# Fitting a helical minibinder to an MmcQ/YjbR family protein

A tyrosine in a long, proline-containing loop marks this site, which mixes aromatic rings and methionines with many lysines and arginines. The target is an MmcQ/YjbR family DNA-binding protein from Bacteroidota, and the binder is an 87-residue, three-helix minibinder.

Target sequence: MEEQYFNEIRKRFCSNATEIEEGKMMSFEAIKYKRKVFAFFTGNKKMVFKLGKEFNPDTQDFDINVFNPYVKRAPFNGWFEVPYSAKEYWPTLTEKSLSLLKSEM

Starting binder: NNNEPPTEEQMELFRIFQRRLDKMERRLNRLEREGELEEEILDDTENYLDFMEEQVPDLPSSIRRILQRRIRRIKRLIERLRRILRQ

Folding the sequences together gives this model.
């Protein structure tokens, strides 16, 4: 279910623009815009989005945290993970991360 | 310029990144020798390097500079390999 829903989101974004492609980030299945990754799906069944270092997950009313695949190590700032339990936010966050990437290019 | 000693967490991240950079470089060199290099592999490696590079400015200068130098070197390797693939 988790991976299937990610695949549906990725397919939808890829279908809507030729610049959006499938890809990889750290061996995880990912979404790219002009060859740059902005979102991916981890082995922990969560989506990870590039939302920037100024994004504050604590002000959100859903489960979102700084991406930290190694619990006892420093987190990866600027990237945020969202579990399937908050999957209704996955499409919106995919669009938000895409918009951020476009503004930086 | 953060001149403070790295924390244990920062040192562990440093070791993880160093190990992954070593593996990236070895893999690229092996694939070139074996004639199995592909543009997608170069793109994926560069995306991972970009990800690492975003994390590095927050690190103390002692480990930051080491990682920055290594990331830039592998990016230059990737550019050379792209030229080889395109003939």
């Amino acid at each position: 279910m988790e991976e299937q829903y990610f695949n549906e989101i990725r397919k939808r974004f890829c279908s809507n623009a030729t610049e959006i492609e499938e890809g990889k980030m750290m061996s995880f299945e990912a979404i790219k815009y002009k060859r740059k990754v902005f979102a991916f799906f981890t082995g922990n069944k969560k989506m990870v989005f590039k939302l920037g270092k100024e994004f504050n997950p604590d002000t959100q009313d859903f489960d979102i945290n700084v991406f930290n695949p190694y619990v006892k190590r420093a987190p990866f700032n600027g990237w945020f993970e969202v579990p399937y339990s908050a999957k209704e936010y996955w499409p919106t966050l995919t669009e938000k991360s895409l918009s951020l990437l476009k503004s930086e290019m | 310029n953060n001149n403070e000693p790295p924390t244990e967490e920062q040192m562990e991240l440093f070791r993880i990144f160093q190990r992954r950079l070593d593996k990236m470089e070895r893999r690229l060199n092996r694939l070139e020798r074996e004639g199995e290099l592909e543009e997608e592999i170069l793109d994926d490696t560069e995306n991972y390097l970009d990800f690492m590079e975003e994390q590095v400015p927050d690190l103390p200068s002692s480990i930051r500079r080491i990682l920055q130098r290594r990331i830039r070197r592998i990016k230059r390797l990737i550019e050379r390999l792209r030229r080889i693939l395109r003939q």

Every structure here is a model, and every verdict on binding is a prediction from it rather than a measurement.

Initially, binder helix 1 meets target Tyr70, Arg73 and Phe76, while helix 2 lies across target Met25, Met26 and the nearby strands. Replacements are always in the binder, and each design is built on the reference, the best design so far.

## 1. Asn1 to Ser, Tyr48 to Asp

Asn1 has no lasting contact with the target, while Tyr48, in helix 2, rests on target Met26. This design is predicted to perform better than the starting binder and becomes the reference.

Asp48 hydrogen-bonds to the backbone of target Met26, and binder Arg20 now leans on that methionine. Ser1 stays uninvolved, so the new hydrogen bond is the likelier explanation, though it is not tested alone.

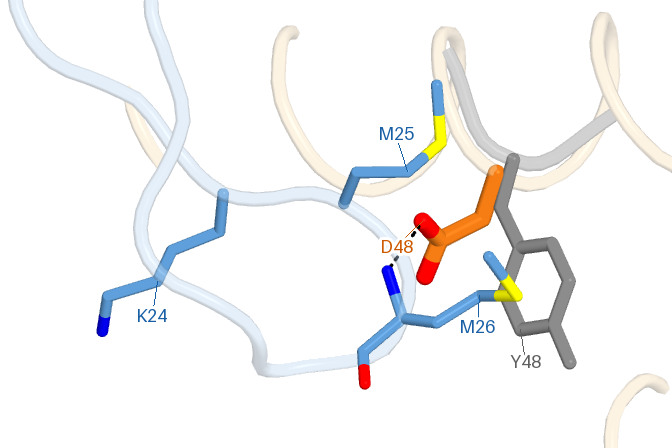
Tyr48 to Asp beside target Lys24, Met25 and Met26, with the old side chain gray, the new one orange and the target blue. Here and below, any dashes link polar atoms that lie close in one sampled model; only those that persist from model to model count as bonds in the text.

## 2. Asp44 to Ala, Asn47 to Ser, Glu54 to Lys

Along helix 2, Asp44 bonds to target Lys24 and Lys32, Asn47 to the backbone of target Arg35 and Val37, and Glu54 to target Lys50 and Trp79. These replacements greatly weaken predicted affinity.

No reliable pose emerges. Plausibly, alanine loses the polar contacts, serine is too short to reach the backbone, and lysine repels target Lys50.

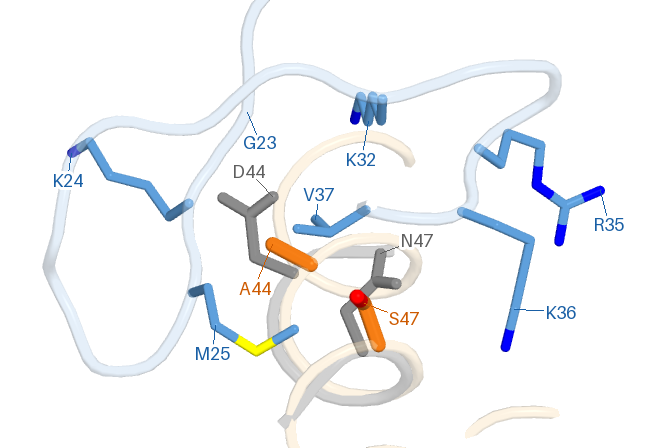
Asn47 to Ser and Asp44 to Ala, overlaid on the reference pose near target Lys24, Lys32, Arg35 and Val37.

## 3. Glu9 to Lys, Leu13 to Gln, Asp44 to Gln

In helix 1, Glu9 lies against target Arg73 and Leu13 against target Phe76; Asp44 engages target Lys24 and Lys32. This binder is expected to bind less avidly than the reference.

Lys9 disengages, Gln13 only grazes target Ala74, and Gln44 touches target Lys24 without the former hydrogen bond or salt bridge. Binder Glu40 takes over target Lys32, but losing acids and a hydrophobic contact probably outweighs that.

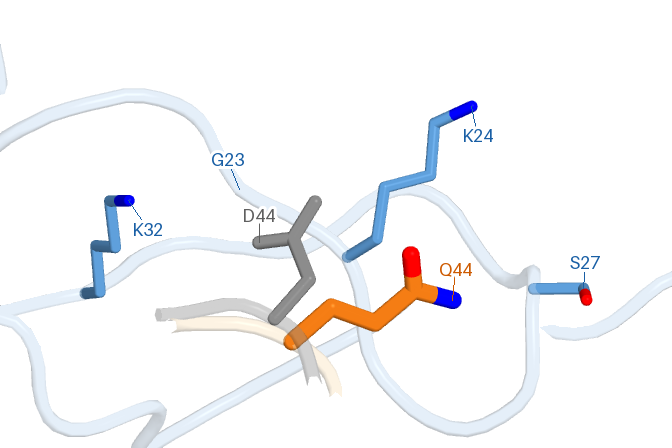
Asp44 to Gln with target Lys24, Ser27 and Lys32.

## 4. Glu12 to Ala, Arg20 to Leu, Gln55 to Met

Glu12 touches target Arg73, and Arg20 spans target Met26 and Tyr70. Gln55, in helix 2, rests on target Phe76 and hydrogen-bonds to the backbone of target Asn77. Predicted affinity increases sharply, making this the reference.

Leu20 and Met55 both settle against target Tyr70, with Met55 also covering target Ala74 and Pro75. Ala12 just brushes target Val71, while binder Glu9 gains hydrogen bonds to the backbone of target Lys72 and Arg73. I read this as a hydrophobic cradle forming around the tyrosine.

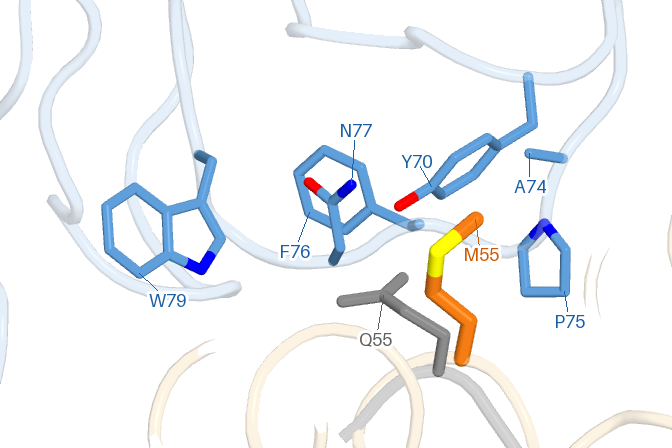
Gln55 to Met with target Tyr70, Ala74, Pro75 and Phe76.

## 5. Glu9 to Ala, Met55 to Gln, Leu81 to Gly

Glu9 holds the target loop's backbone, Met55 sits against target Tyr70, and Leu81, in helix 3, is outside the interface. Introduced into the reference, these replacements produce a large loss in modelled binding.

The pose shifts. Ala9 loses the hydrogen bonds, Gln55 returns to target Phe76, and binder Leu13 and Phe17 leave target Tyr70. The cradle seems to come apart, and glycine may also destabilize helix 3.

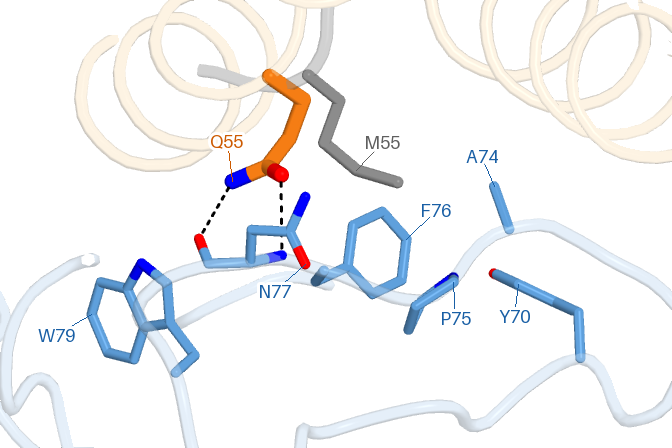
Met55 to Gln with target Tyr70, Phe76 and Asn77.

## 6. Asp43 to Gly, Asp50 to Glu, Met55 to Gln

In helix 2, Asp43 pairs with target Arg35 and Asp50 with target Lys36, while Met55 contacts the tyrosine loop. This design is predicted to perform far worse than the reference.

Glu50 keeps its salt bridge, but Gly43 loses contact, the pose moves, and binder Glu9 loses its backbone bonds. Gln55 again sits on target Phe76. That recurrence suggests methionine helps set the pose, although neither reversion is isolated.

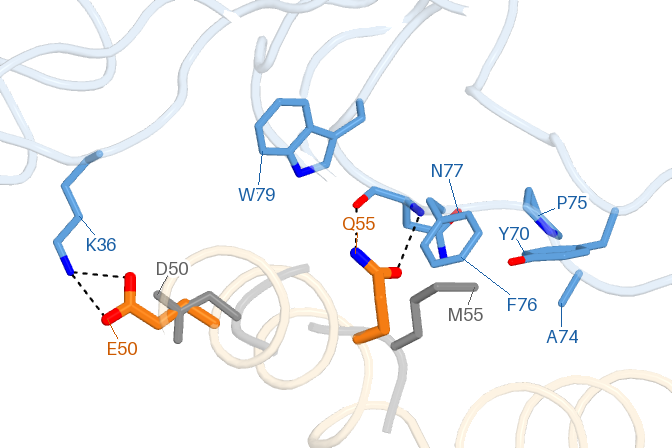
Met55 to Gln and Asp50 to Glu with target Lys36, Tyr70 and Phe76.

## 7. Asp44 to Pro, Phe51 to Met, Glu54 to Thr

Asp44 bonds to the backbone of target Lys24, and Glu54 to target Lys50 and Trp79. Between them, Phe51 occupies a hydrophobic patch including target Met25, Met26, Phe67 and Trp79. The combination improves predicted affinity and becomes the reference.

Met51 keeps those partners and reaches target Phe40, though it leaves target Pro69 and Tyr70. Pro44 rests on target Lys24, and Thr54 makes a backbone hydrogen bond with target Lys53. A closer fit may offset the lost polar contacts, but the credit belongs to the set.

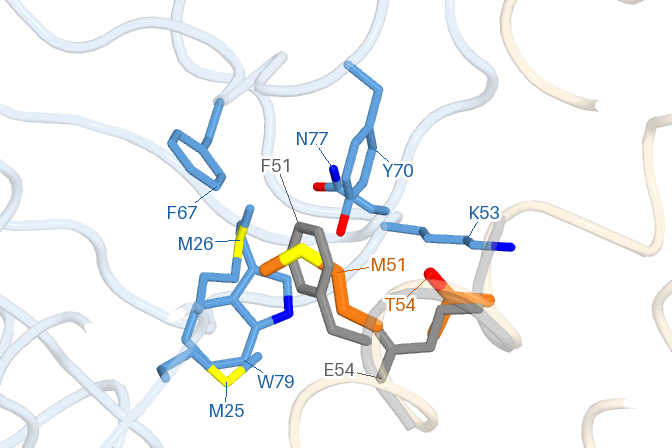
Phe51 to Met and Glu54 to Thr with target Met25, Met26, Lys53, Phe67 and Trp79.

## 8. Glu46 to Gln, Leu59 to Ser

Glu46 only skims target Lys36, and Leu59, in the loop after helix 2, is equally marginal at target Pro75. The resulting binder is expected to bind far less avidly than the reference.

It cannot be placed with confidence, which such slight contacts do not explain. Leu59 might support the binder's own fold.

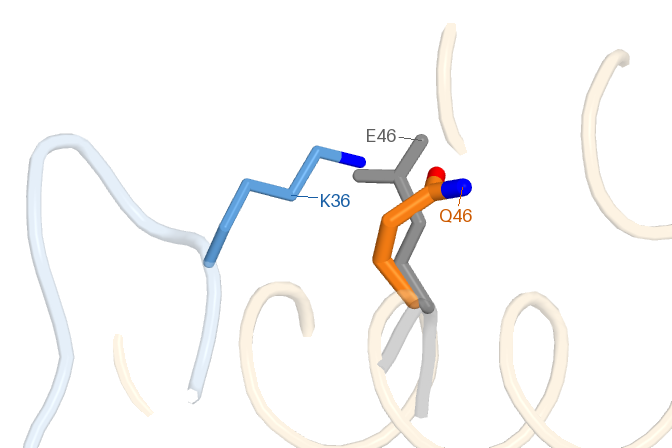
Glu46 to Gln, overlaid on the reference pose near target Lys36.

## 9. Leu20 to Ser, Arg82 to Gln

Leu20 lies against target Tyr70, and Arg82, in helix 3, touches target Arg35 despite their like charges. Predicted affinity decreases steeply from the reference.

The model finds no convincing pose. Relieving repulsion ought to help, so I suspect the loss of leucine's hydrophobic surface beside the tyrosine.

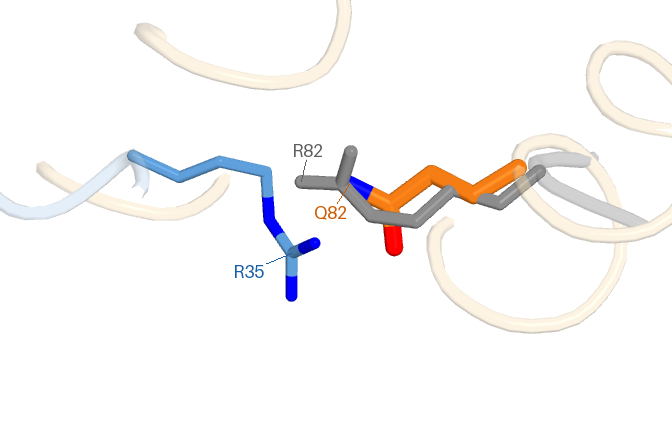
Arg82 to Gln, overlaid on the reference pose near target Arg35.

## 10. Leu13 to Val, Asp48 to Tyr, Met51 to Phe

Leu13 touches target Tyr70 and Val71, Asp48 bonds to the backbone of target Met26, and Met51 fills the hydrophobic patch. Together the replacements produce a large loss in computed binding.

Val13 scarcely reaches target Val71, and Phe51 lacks contact with target Met26 and Phe40. Tyr48 covers the target methionines and hydrogen-bonds to target Tyr70, but gives up the backbone bond. Shorter reach at 13 and extra bulk at 48 may both contribute.

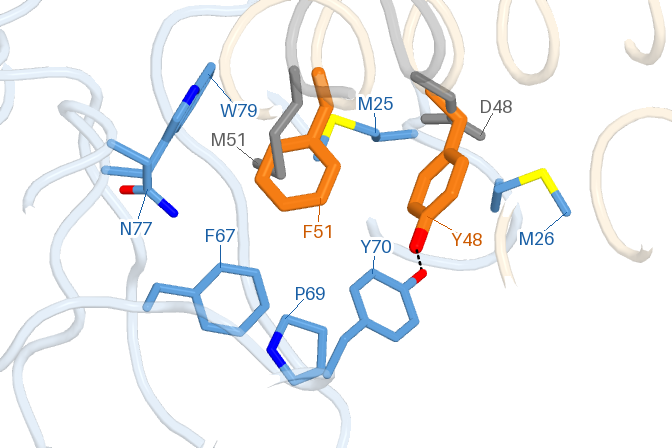
Met51 to Phe and Asp48 to Tyr with target Met25, Met26, Tyr70 and Trp79.

## 11. Glu9 to Asp, Ala12 to Ile, Met55 to Phe

All three face the target loop: Glu9 at its backbone, Ala12 lightly at its Val71, and Met55 across its Tyr70, Ala74, Pro75 and Asn77. The design is predicted to perform far worse than the reference.

Ile12 makes fuller contact with target Val71, but Asp9 loses the backbone bonds, and both Phe55 and binder Asp58 lose target Pro75. Aspartate is probably too short, and a rigid ring may follow the loop less well than methionine.

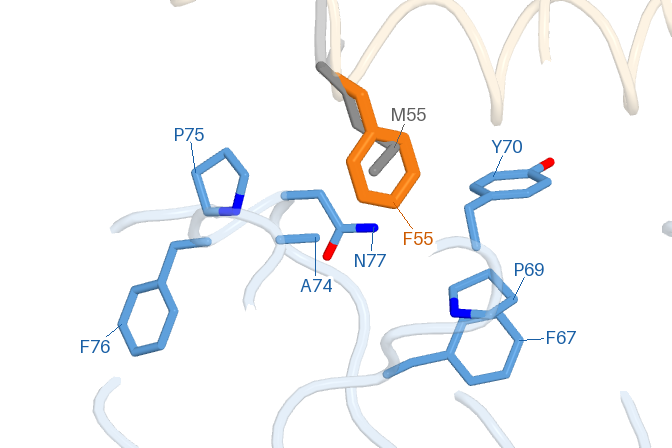
Met55 to Phe with target Tyr70, Ala74, Pro75 and Asn77.

## 12. Leu13 to Phe, Asp43 to Pro, Glu46 to Ala

Leu13 sits against target Tyr70 and Val71, Asp43 now pairs with target Lys32, and Glu46 grazes target Lys36. These replacements severely weaken predicted affinity.

There is no trustworthy pose to inspect. Phenylalanine could crowd the loop, proline could distort helix 2, and removing acids probably lessens attraction to this basic surface.

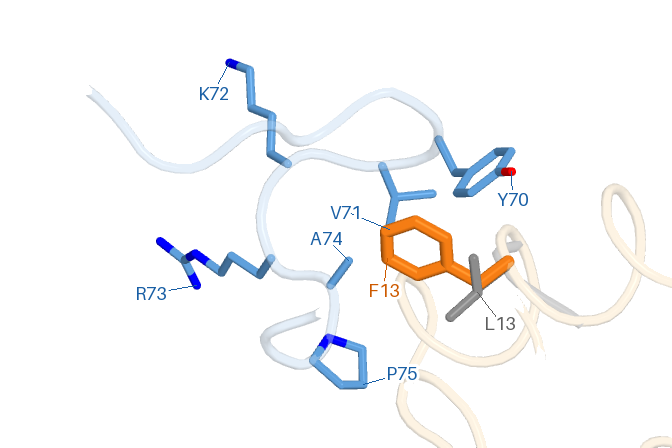
Leu13 to Phe, overlaid on the reference pose near target Tyr70, Val71 and Arg73.

## 13. Glu9 to Asp, Asp58 to Arg, Leu59 to Tyr

Glu9 bonds to the backbone of target Lys72 and Arg73, while Asp58 and, faintly, Leu59 touch target Pro75. This binder is expected to bind much less avidly than the reference.

Arg58 stays on target Pro75, but neither Asp9 nor Tyr59 keeps a stable contact. Reach at position 9 again looks important, and the added positive charge may be unwelcome.

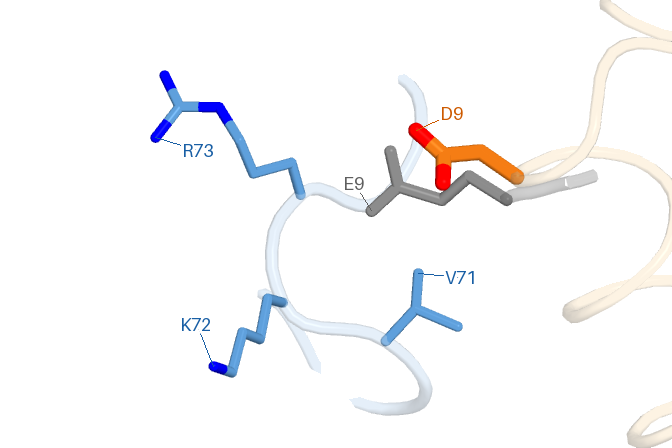
Glu9 to Asp with target Val71, Lys72 and Arg73.

## 14. Met51 to Phe, Arg82 to Tyr

Met51 reaches across the hydrophobic patch to target Phe40, and Arg82 lies beside target Arg35. Predicted affinity is roughly maintained, and the reference stays.

Phe51 trades target Phe40 for target Pro69, Tyr70 and Asn77. Tyr82 rests on target Arg35, which regains its salt bridge with binder Asp43. Unless the replacements offset each other, position 51 accepts either side chain, pointing to the other changes as the cause of the loss in design 10.

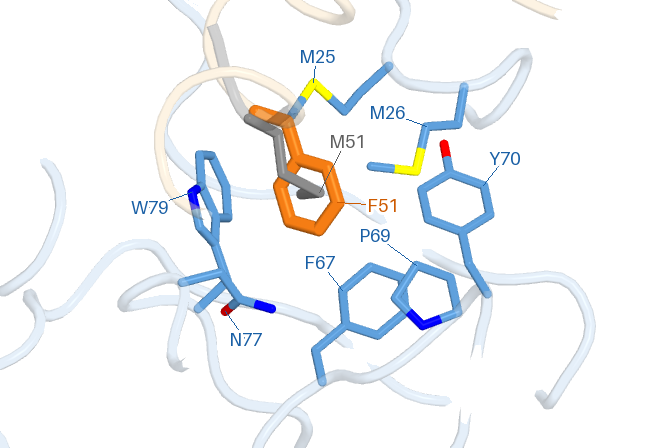
Met51 to Phe with target Met25, Phe67, Pro69, Tyr70 and Trp79.

## 15. Glu9 to Asp, Met52 to Phe

Glu9 grips the target loop's backbone, while Met52, in helix 2, only brushes target Tyr70. Introduced into the reference, the pair produces a large loss in modelled binding.

Asp9 touches target Arg73 without the hydrogen bonds. Phe52 meets target Phe76, and binder Ile16 and Leu20 lose target Tyr70. As in design 5, contact with the target phenylalanine seems a poor substitute for enclosing the tyrosine.

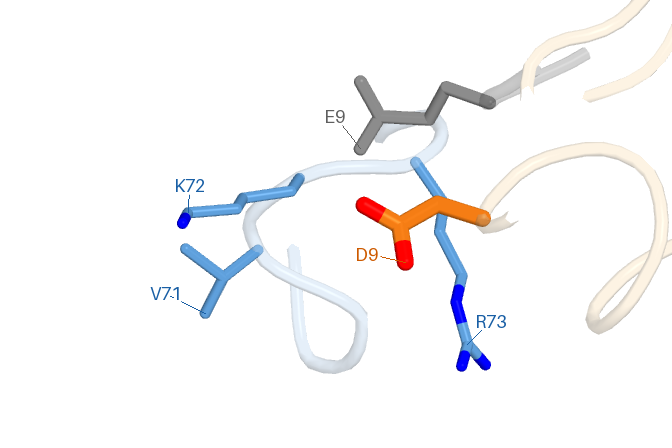
Glu9 to Asp beside target Val71, Lys72 and Arg73.

## 16. Ile16 to Phe, Met51 to Leu, Met52 to Ile

Ile16 and, marginally, Met52 touch target Tyr70, and Met51 occupies the hydrophobic patch. This design is predicted to perform far worse than the reference.

Phe16 keeps target Tyr70, but binder Leu20 loses it. Leu51 gives up target Phe40 and Phe67 for target Phe76, which Ile52 also grazes. Branched leucine may not reach into the patch as methionine and phenylalanine do.

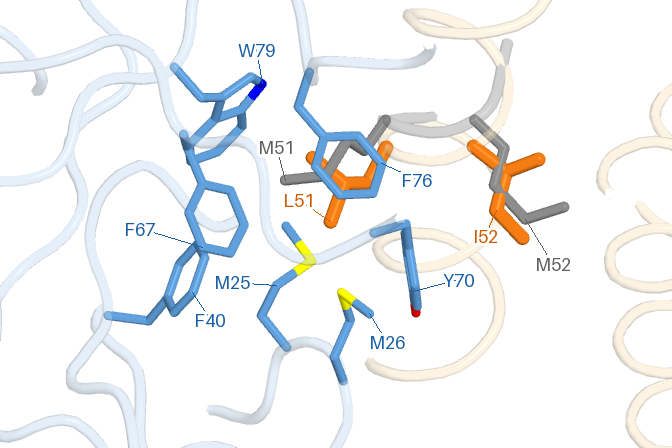
Met51 to Leu and Met52 to Ile with target Phe40, Phe67, Tyr70 and Phe76.

## What the target wants

The best design overall is design 7, predicted to bind far better than the start. It carries Asn1 to Ser, Glu12 to Ala, Arg20 to Leu, Asp44 to Pro, Tyr48 to Asp, Phe51 to Met, Glu54 to Thr and Gln55 to Met.

Final binder: SNNEPPTEEQMALFRIFQRLLDKMERRLNRLEREGELEEEILDPTENDLDMMETMVPDLPSSIRRILQRRIRRIKRLIERLRRILRQ

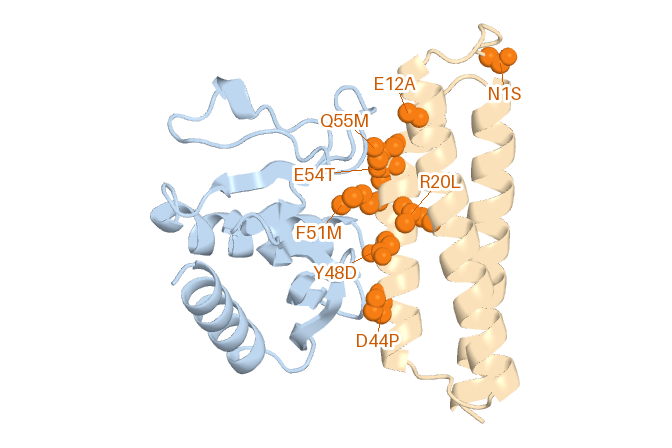
The final complex, with the target pale blue, the binder pale orange and side chains that differ from the start as orange spheres.

The predictions favor surrounding target Tyr70 with hydrophobic side chains, here binder Leu13, Ile16, Phe17, Leu20 and Met55. Methionine or phenylalanine at binder position 51 suits the patch around target Met25, Phe67 and Trp79. They also favor polar side chains that reach the target backbone, namely binder Glu9, Asn47 and Asp48, and acids at binder positions 43 and 50 facing the target's basic residues.

Designs fare poorly in these models when they shorten Glu9, resize Leu13, put polar residues at 13, 20 or 55, strip acids from the middle of helix 2, or trade target Tyr70 for target Phe76. Because the replacements come in groups, each preference remains an inference, firmest where the same contact is lost repeatedly.